Interviewer: The target is a nucleotidyltransferase domain protein from Tepidimonas: MLGAVLRYEVESMDRDDILDTLRRQRALLAERFGVRAIALFGSQARGDATPSSDIDLLVELDPAHRTLRNYFQLRDHLQQALGSPVDMSTPDALKPAIRHRVQSEAIYA

The starting binder is an antibody Fv: VH: QVQLVQSGAEVKKPGASVKVSCKASGYTFTDGYIHWVRQAPGQGLEWMGYISPKSGYTKYNEKFKGKATMTSDTSASTAYMELSSLRSDDTAVYYCARHSDSGYNGLAYWGQGTTVTVSS VL: DIVMTQSPSTLSASVGDRVTITCKASQSISLLLAWYQQKPGKAPKLLISDADYLQSGVPSRFSGSGSGTEFTLTISSLQPDDFATYFCQQFSMGRFTFGQGTKLEIK

The predicted pose of the binder on its target:
Amino acid sequence: MLGAVLRYEVESMDRDDILDTLRRQRALLAERFGVRAIALFGSQARGDATPSSDIDLLVELDPAHRTLRNYFQLRDHLQQALGSPVDMSTPDALKPAIRHRVQSEAIYA
Amino acid sequence: QVQLVQSGAEVKKPGASVKVSCKASGYTFTDGYIHWVRQAPGQGLEWMGYISPKSGYTKYNEKFKGKATMTSDTSASTAYMELSSLRSDDTAVYYCARHSDSGYNGLAYWGQGTTVTVSS
Amino acid sequence: DIVMTQSPSTLSASVGDRVTITCKASQSISLLLAWYQQKPGKAPKLLISDADYLQSGVPSRFSGSGSGTEFTLTISSLQPDDFATYFCQQFSMGRFTFGQGTKLEIK
């Protein structure tokens, strides 16, 4: 049923495809955007995302790249690569109340 | 070193099907997606889709949905692409390819290609 | 669908010439573009990843540039071995469209 019904729909990236895309770009993200670490969290990581869900990413940047210009250039790049809206957080911007939950569900690329 | 070795040339009649194989070596087969790319005689390259050998997840170019079926056998380190209901315009070279290990985008490893000829 | 348009379709040049091949995307693809060389009867060879990252073993006369919608492949001094067809490929949105190709002919 699923194969026949779904093969004419526009495909979105699932969790494994998102993670594979990030992993294939590890050197690019480090060299051009200063990414030291990147992880998927939220609904995509938990497996309860809908096709309209944002992609929640936790991103650690080296100090030289902690600028607003780089942040938005990186977000735009990731949105192009993944084909979906991206919500980027840094570890220091996480509210203390959610920090443990995010860290426990995060899947690093 | 990474190698992708494809099955040999095929000659088929319209309406038949064909299954092309791509045997991988030199890496852990489940660590990389296998892409399929077609090239009709004298034409450019067309991306057909890919498969994750780890999960069986597939993604198809809409043009090839219903025509191509991609599968893999992890115990044989082999990806497969089956074309159904063959027509003369399915005559092409079919490549399998794998992404680079460099951490940059690009298909760095290619099979030698499998020529499929469909003639009445 | 992101359409990749290469220009020119065919290019004739002499050994020693500087040549430039252009690839234009129908919408922004950031840096998500690779360049390939293909010789007759052979599989494509990856030259450049992500607009400007030269692959190991590729001669330094090859270079790439661009971002967004317009990208170039440059060969600074054409050699006889460079006779081939060149393709760009985009990697945006999980769909991996090729340009139609540019055939480089040596005069």

Where do they meet?

Designer: At a mostly helical site. The heavy chain (HC) faces target residues from E11 to L28, including the acidic D14, D17 and D20. The light chain (LC) covers L28, R32, F33 and the stretch from H77 to G83. Binder residues carry HC or LC, and numbering is sequential along each chain. Every structure and binding outcome here is computed, not measured.

Interviewer: The start is our baseline. What does LC M93G do in round one?

Designer: This CDR-L3 methionine makes backbone hydrogen bonds with target Q80 and A81 and rests against G83. Predicted affinity decreases sharply. The variant cannot be placed reliably, so contacts offer no explanation.

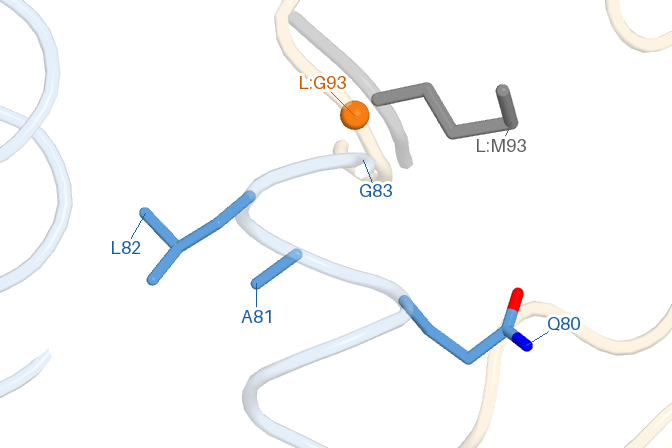
LC M93G overlaid on the earlier pose near target Q80 to G83, with the old side chain gray, the new orange and target residues blue. Throughout, dashed lines are the polar contacts of just the one model drawn; a bond that most other predictions lack is treated as absent in the text.

Interviewer: And LC S30T, in CDR-L1?

Designer: The serine hydrogen-bonds to target H77 and nestles against H77 and Q80. Threonine is strongly disfavored by the calculation, with no dependable binding arrangement. It keeps a hydroxyl, so its extra methyl may be the problem.

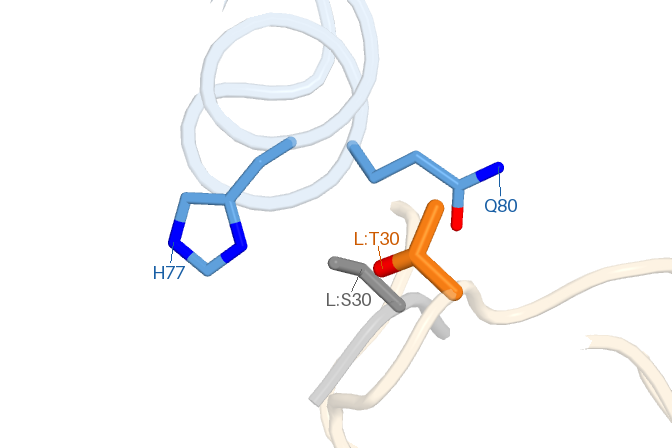
LC S30T beside target H77 and Q80.

Interviewer: What about HC Y57S, in CDR-H2?

Designer: The tyrosine lies against target D14 and D17. The variant is expected to be a much weaker binder. Its placement is uncertain, but serine may be too short to reach those aspartates.

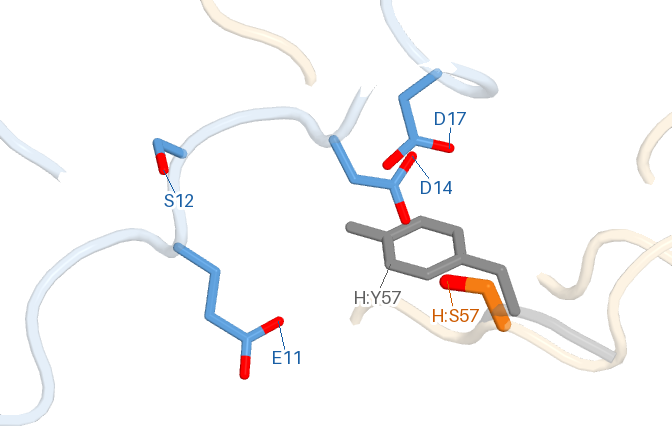
HC Y57S with target E11, S12, D14 and D17.

Interviewer: How does LC L32N fare?

Designer: This CDR-L1 leucine contacts target H77, Q80 and A81. The mutation is expected to hurt badly, and no trustworthy complex emerges. A polar amide probably substitutes poorly for leucine's nonpolar surface.

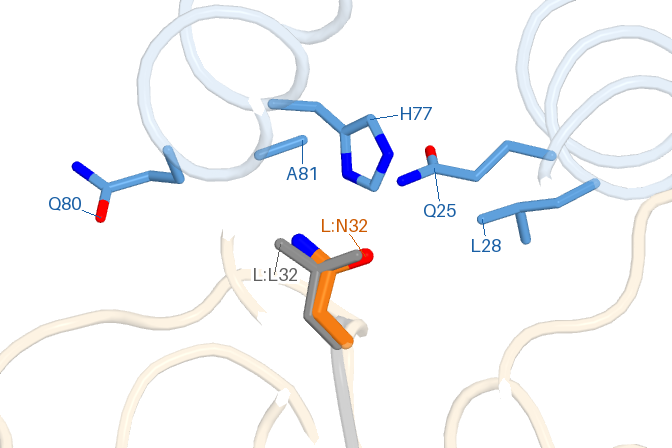
LC L32N overlaid on the earlier pose near target H77, Q80 and A81.

Interviewer: What happens with LC S30L?

Designer: It replaces the serine that bonds to target H77. Predicted affinity decreases steeply, leaving the geometry unresolved. Leucine adds bulk and lacks the hydroxyl, and either could matter.

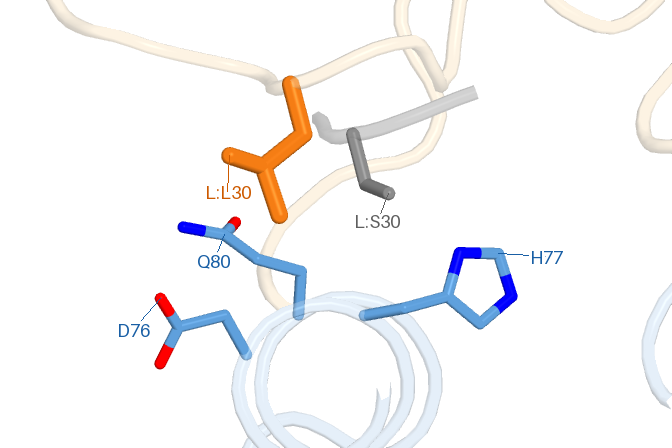
LC S30L with target D76, H77 and Q80.

Interviewer: And HC H99P, in CDR-H3?

Designer: The histidine leans on target R24. Predicted affinity is about unchanged, so the baseline stays. Proline also touches R24. Hydrogen bonds appear from HC Y33 and HC S55 to target D16, and from LC S28 to Q80, while LC L32 loses its Q80 contact. Extra hydrogen bonds need not add up to a gain.

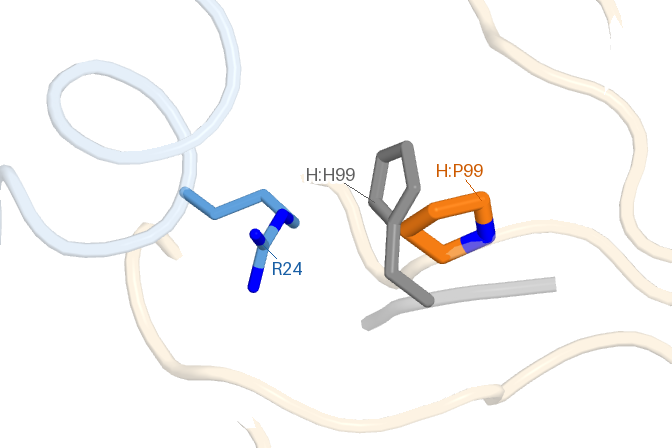
HC H99P beside target R24.

Interviewer: What does LC F91D do?

Designer: This CDR-L3 phenylalanine only grazes target A81. The mutation is favored by the calculation and joins the baseline. Aspartate forms a salt bridge with target R24, although LC S92 loses its hydrogen bond to the Q80 backbone. Trading an underused ring for a complementary charge plausibly explains the gain.

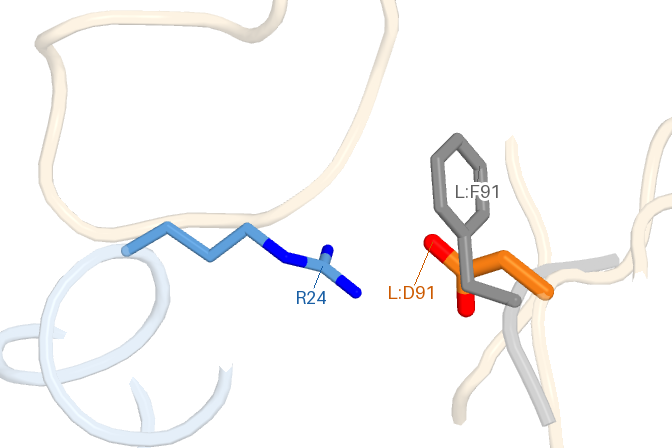
LC F91D beside target R24.

Interviewer: How about LC M93G on this baseline?

Designer: Here the methionine touches target G83 and has a backbone hydrogen bond with Q80, but no longer A81. Predicted affinity increases, and the baseline becomes LC F91D+M93G. Glycine bonds to the backbones of both Q80 and A81, perhaps because it lets the loop adjust. HC Y33 gains a hydrogen bond to target D20, while R24 loses its salt bridge with LC D91 and a hydrogen bond with HC N105. Compare round one: the same mutation has opposite predicted effects depending on the residue at LC 91.

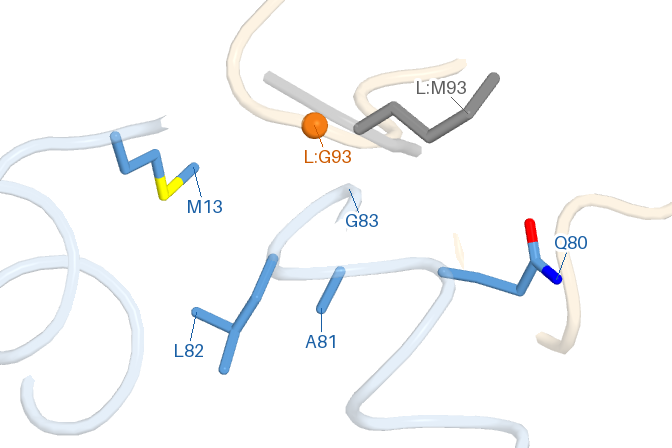
LC M93G with target M13 and Q80 to G83.

Interviewer: What of LC I29Q?

Designer: This CDR-L1 isoleucine makes only glancing contact with target Q80. Glutamine is expected to hurt greatly. There is no reliable structure to explain why, though isoleucine may support the loop from within.

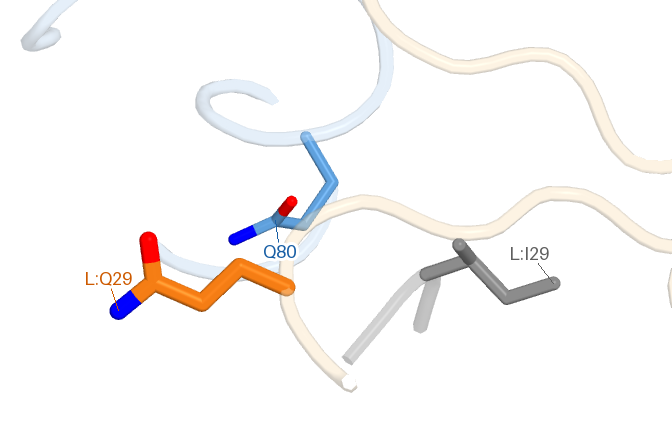
LC I29Q overlaid on the earlier pose near target Q80.

Interviewer: And LC G93Y?

Designer: The glycine holds those backbone bonds with target Q80 and A81. Tyrosine is heavily disfavored by the calculation, and the docking becomes uncertain. Its ring may obstruct the close approach of the backbones.

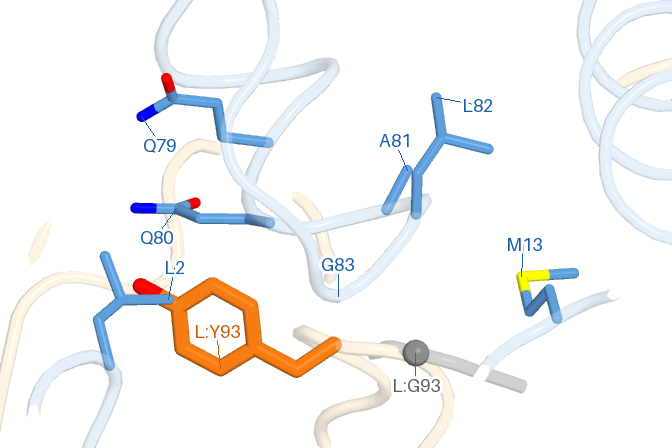
LC G93Y with target M13 and Q79 to G83.

Interviewer: What does LC S30N give?

Designer: The serine still sits against target H77 and Q80, hydrogen-bonded to the histidine. This variant is expected to be a far weaker binder, and it has no convincing placement. Asparagine can hydrogen-bond too, so size and geometry probably matter.

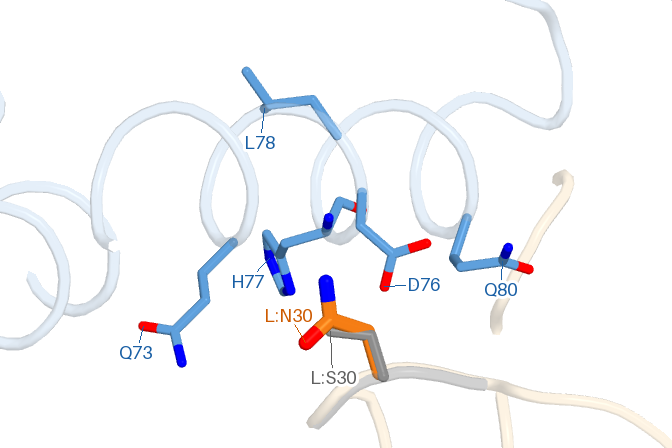
LC S30N overlaid on the earlier pose near target D76, H77 and Q80.

Interviewer: How about LC L31F, next door?

Designer: The leucine rests against target R32 and F33. Predicted affinity decreases. Phenylalanine keeps both contacts and adds L28 and H77, and hydrogen bonds appear from LC D50 to target R32 and from LC S92 to Q80. However, LC S30 loses its packing against H77, so the ring may disturb its neighbor's fit.

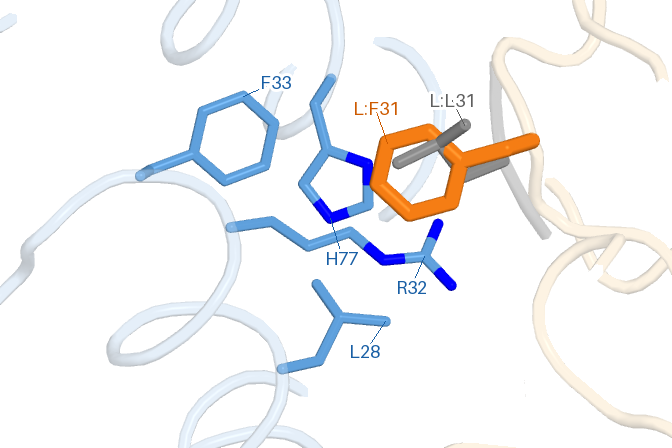
LC L31F among target L28, R32, F33 and H77.

Interviewer: And LC G93F?

Designer: Again this replaces the glycine bonded to target Q80 and A81. It is expected to hurt severely. The complex is poorly defined, but the echo of tyrosine suggests that aromatic bulk is the trouble.

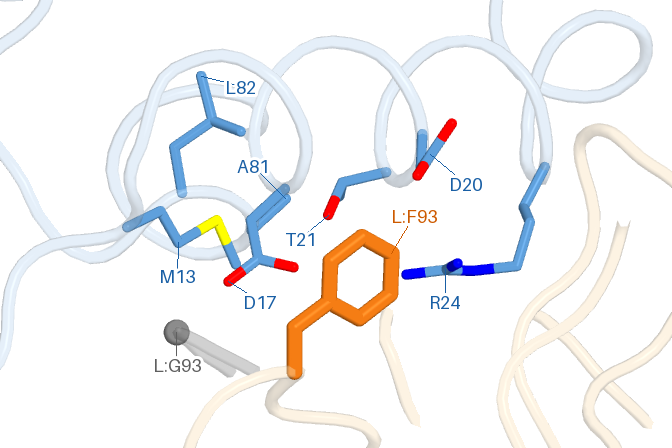
LC G93F overlaid on the earlier pose near target M13, R24, A81 and L82.

Interviewer: What happens with LC S30G?

Designer: It removes the side chain that meets target H77 and Q80. Predicted affinity decreases greatly, with no settled arrangement to inspect. Since smaller and larger replacements all fare poorly, serine seems to supply both a well-placed hydroxyl and a close fit.

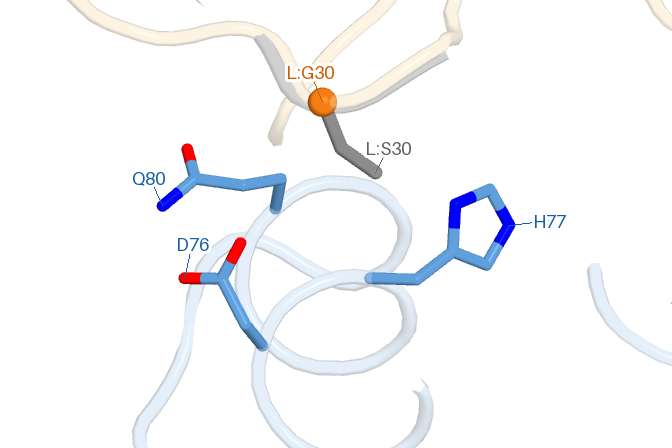
LC S30G overlaid on the earlier pose near target D76, H77 and Q80.

Interviewer: What about HC Y57K?

Designer: In this baseline the tyrosine lies against target D17. The variant is expected to be a stronger binder and becomes the baseline. Lysine contacts D14 and forms salt bridges with both D14 and D17, while HC Y33 loses its packing against D17. Lysine probably suits this acidic patch because it offers reach and positive charge, both of which serine lacks.

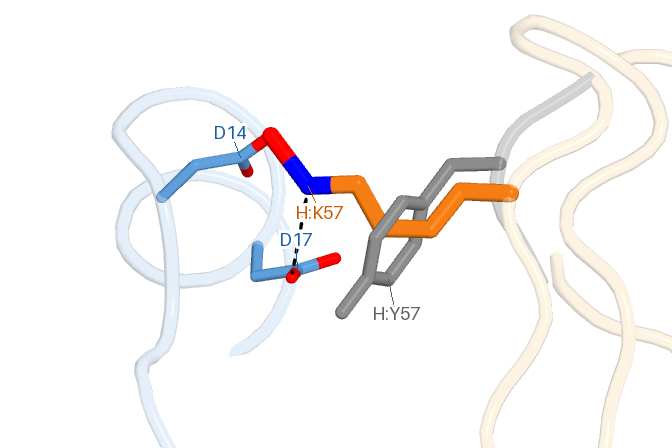
HC Y57K beside target D14 and D17.

Interviewer: Which design comes out best overall?

Designer: LC F91D+M93G with HC Y57K, which has a confidently modelled interface and is expected to be a far stronger binder than the start: VH: QVQLVQSGAEVKKPGASVKVSCKASGYTFTDGYIHWVRQAPGQGLEWMGYISPKSGKTKYNEKFKGKATMTSDTSASTAYMELSSLRSDDTAVYYCARHSDSGYNGLAYWGQGTTVTVSS VL: DIVMTQSPSTLSASVGDRVTITCKASQSISLLLAWYQQKPGKAPKLLISDADYLQSGVPSRFSGSGSGTEFTLTISSLQPDDFATYFCQQDSGGRFTFGQGTKLEIK

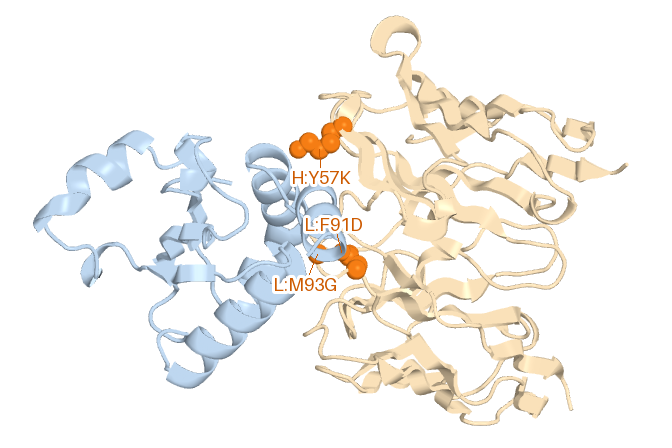
The whole final complex, with the target pale blue, the binder pale orange and side chains that differ from the start as orange spheres.

Interviewer: So what does this target want from a binder?

Designer: The predictions favor a long, positive side chain at HC 57 facing target D14 and D17, serine at LC 30 against H77, and leucines at LC 31 and LC 32 against R32, F33 and the H77 to A81 stretch. They favor aspartate at LC 91, although its salt bridge does not persist, and, once it is present, glycine at LC 93 for backbone bonding with Q80 and A81.

The modelled interface also uses positions not varied here: HC Y33 hydrogen-bonds to target D17 and D20, HC G103 and HC Y104 bond to the backbone between R24 and L28, LC D50 touches L28, and LC D52 pairs with R32.

The predictions disfavor replacing LC S30, rings at LC 31 or LC 93, polar amides at LC 29 or LC 32, and shortening HC 57 to serine. Overall, they favor matched charge at the acidic patch and a close, uncrowded fit around target H77 to A81.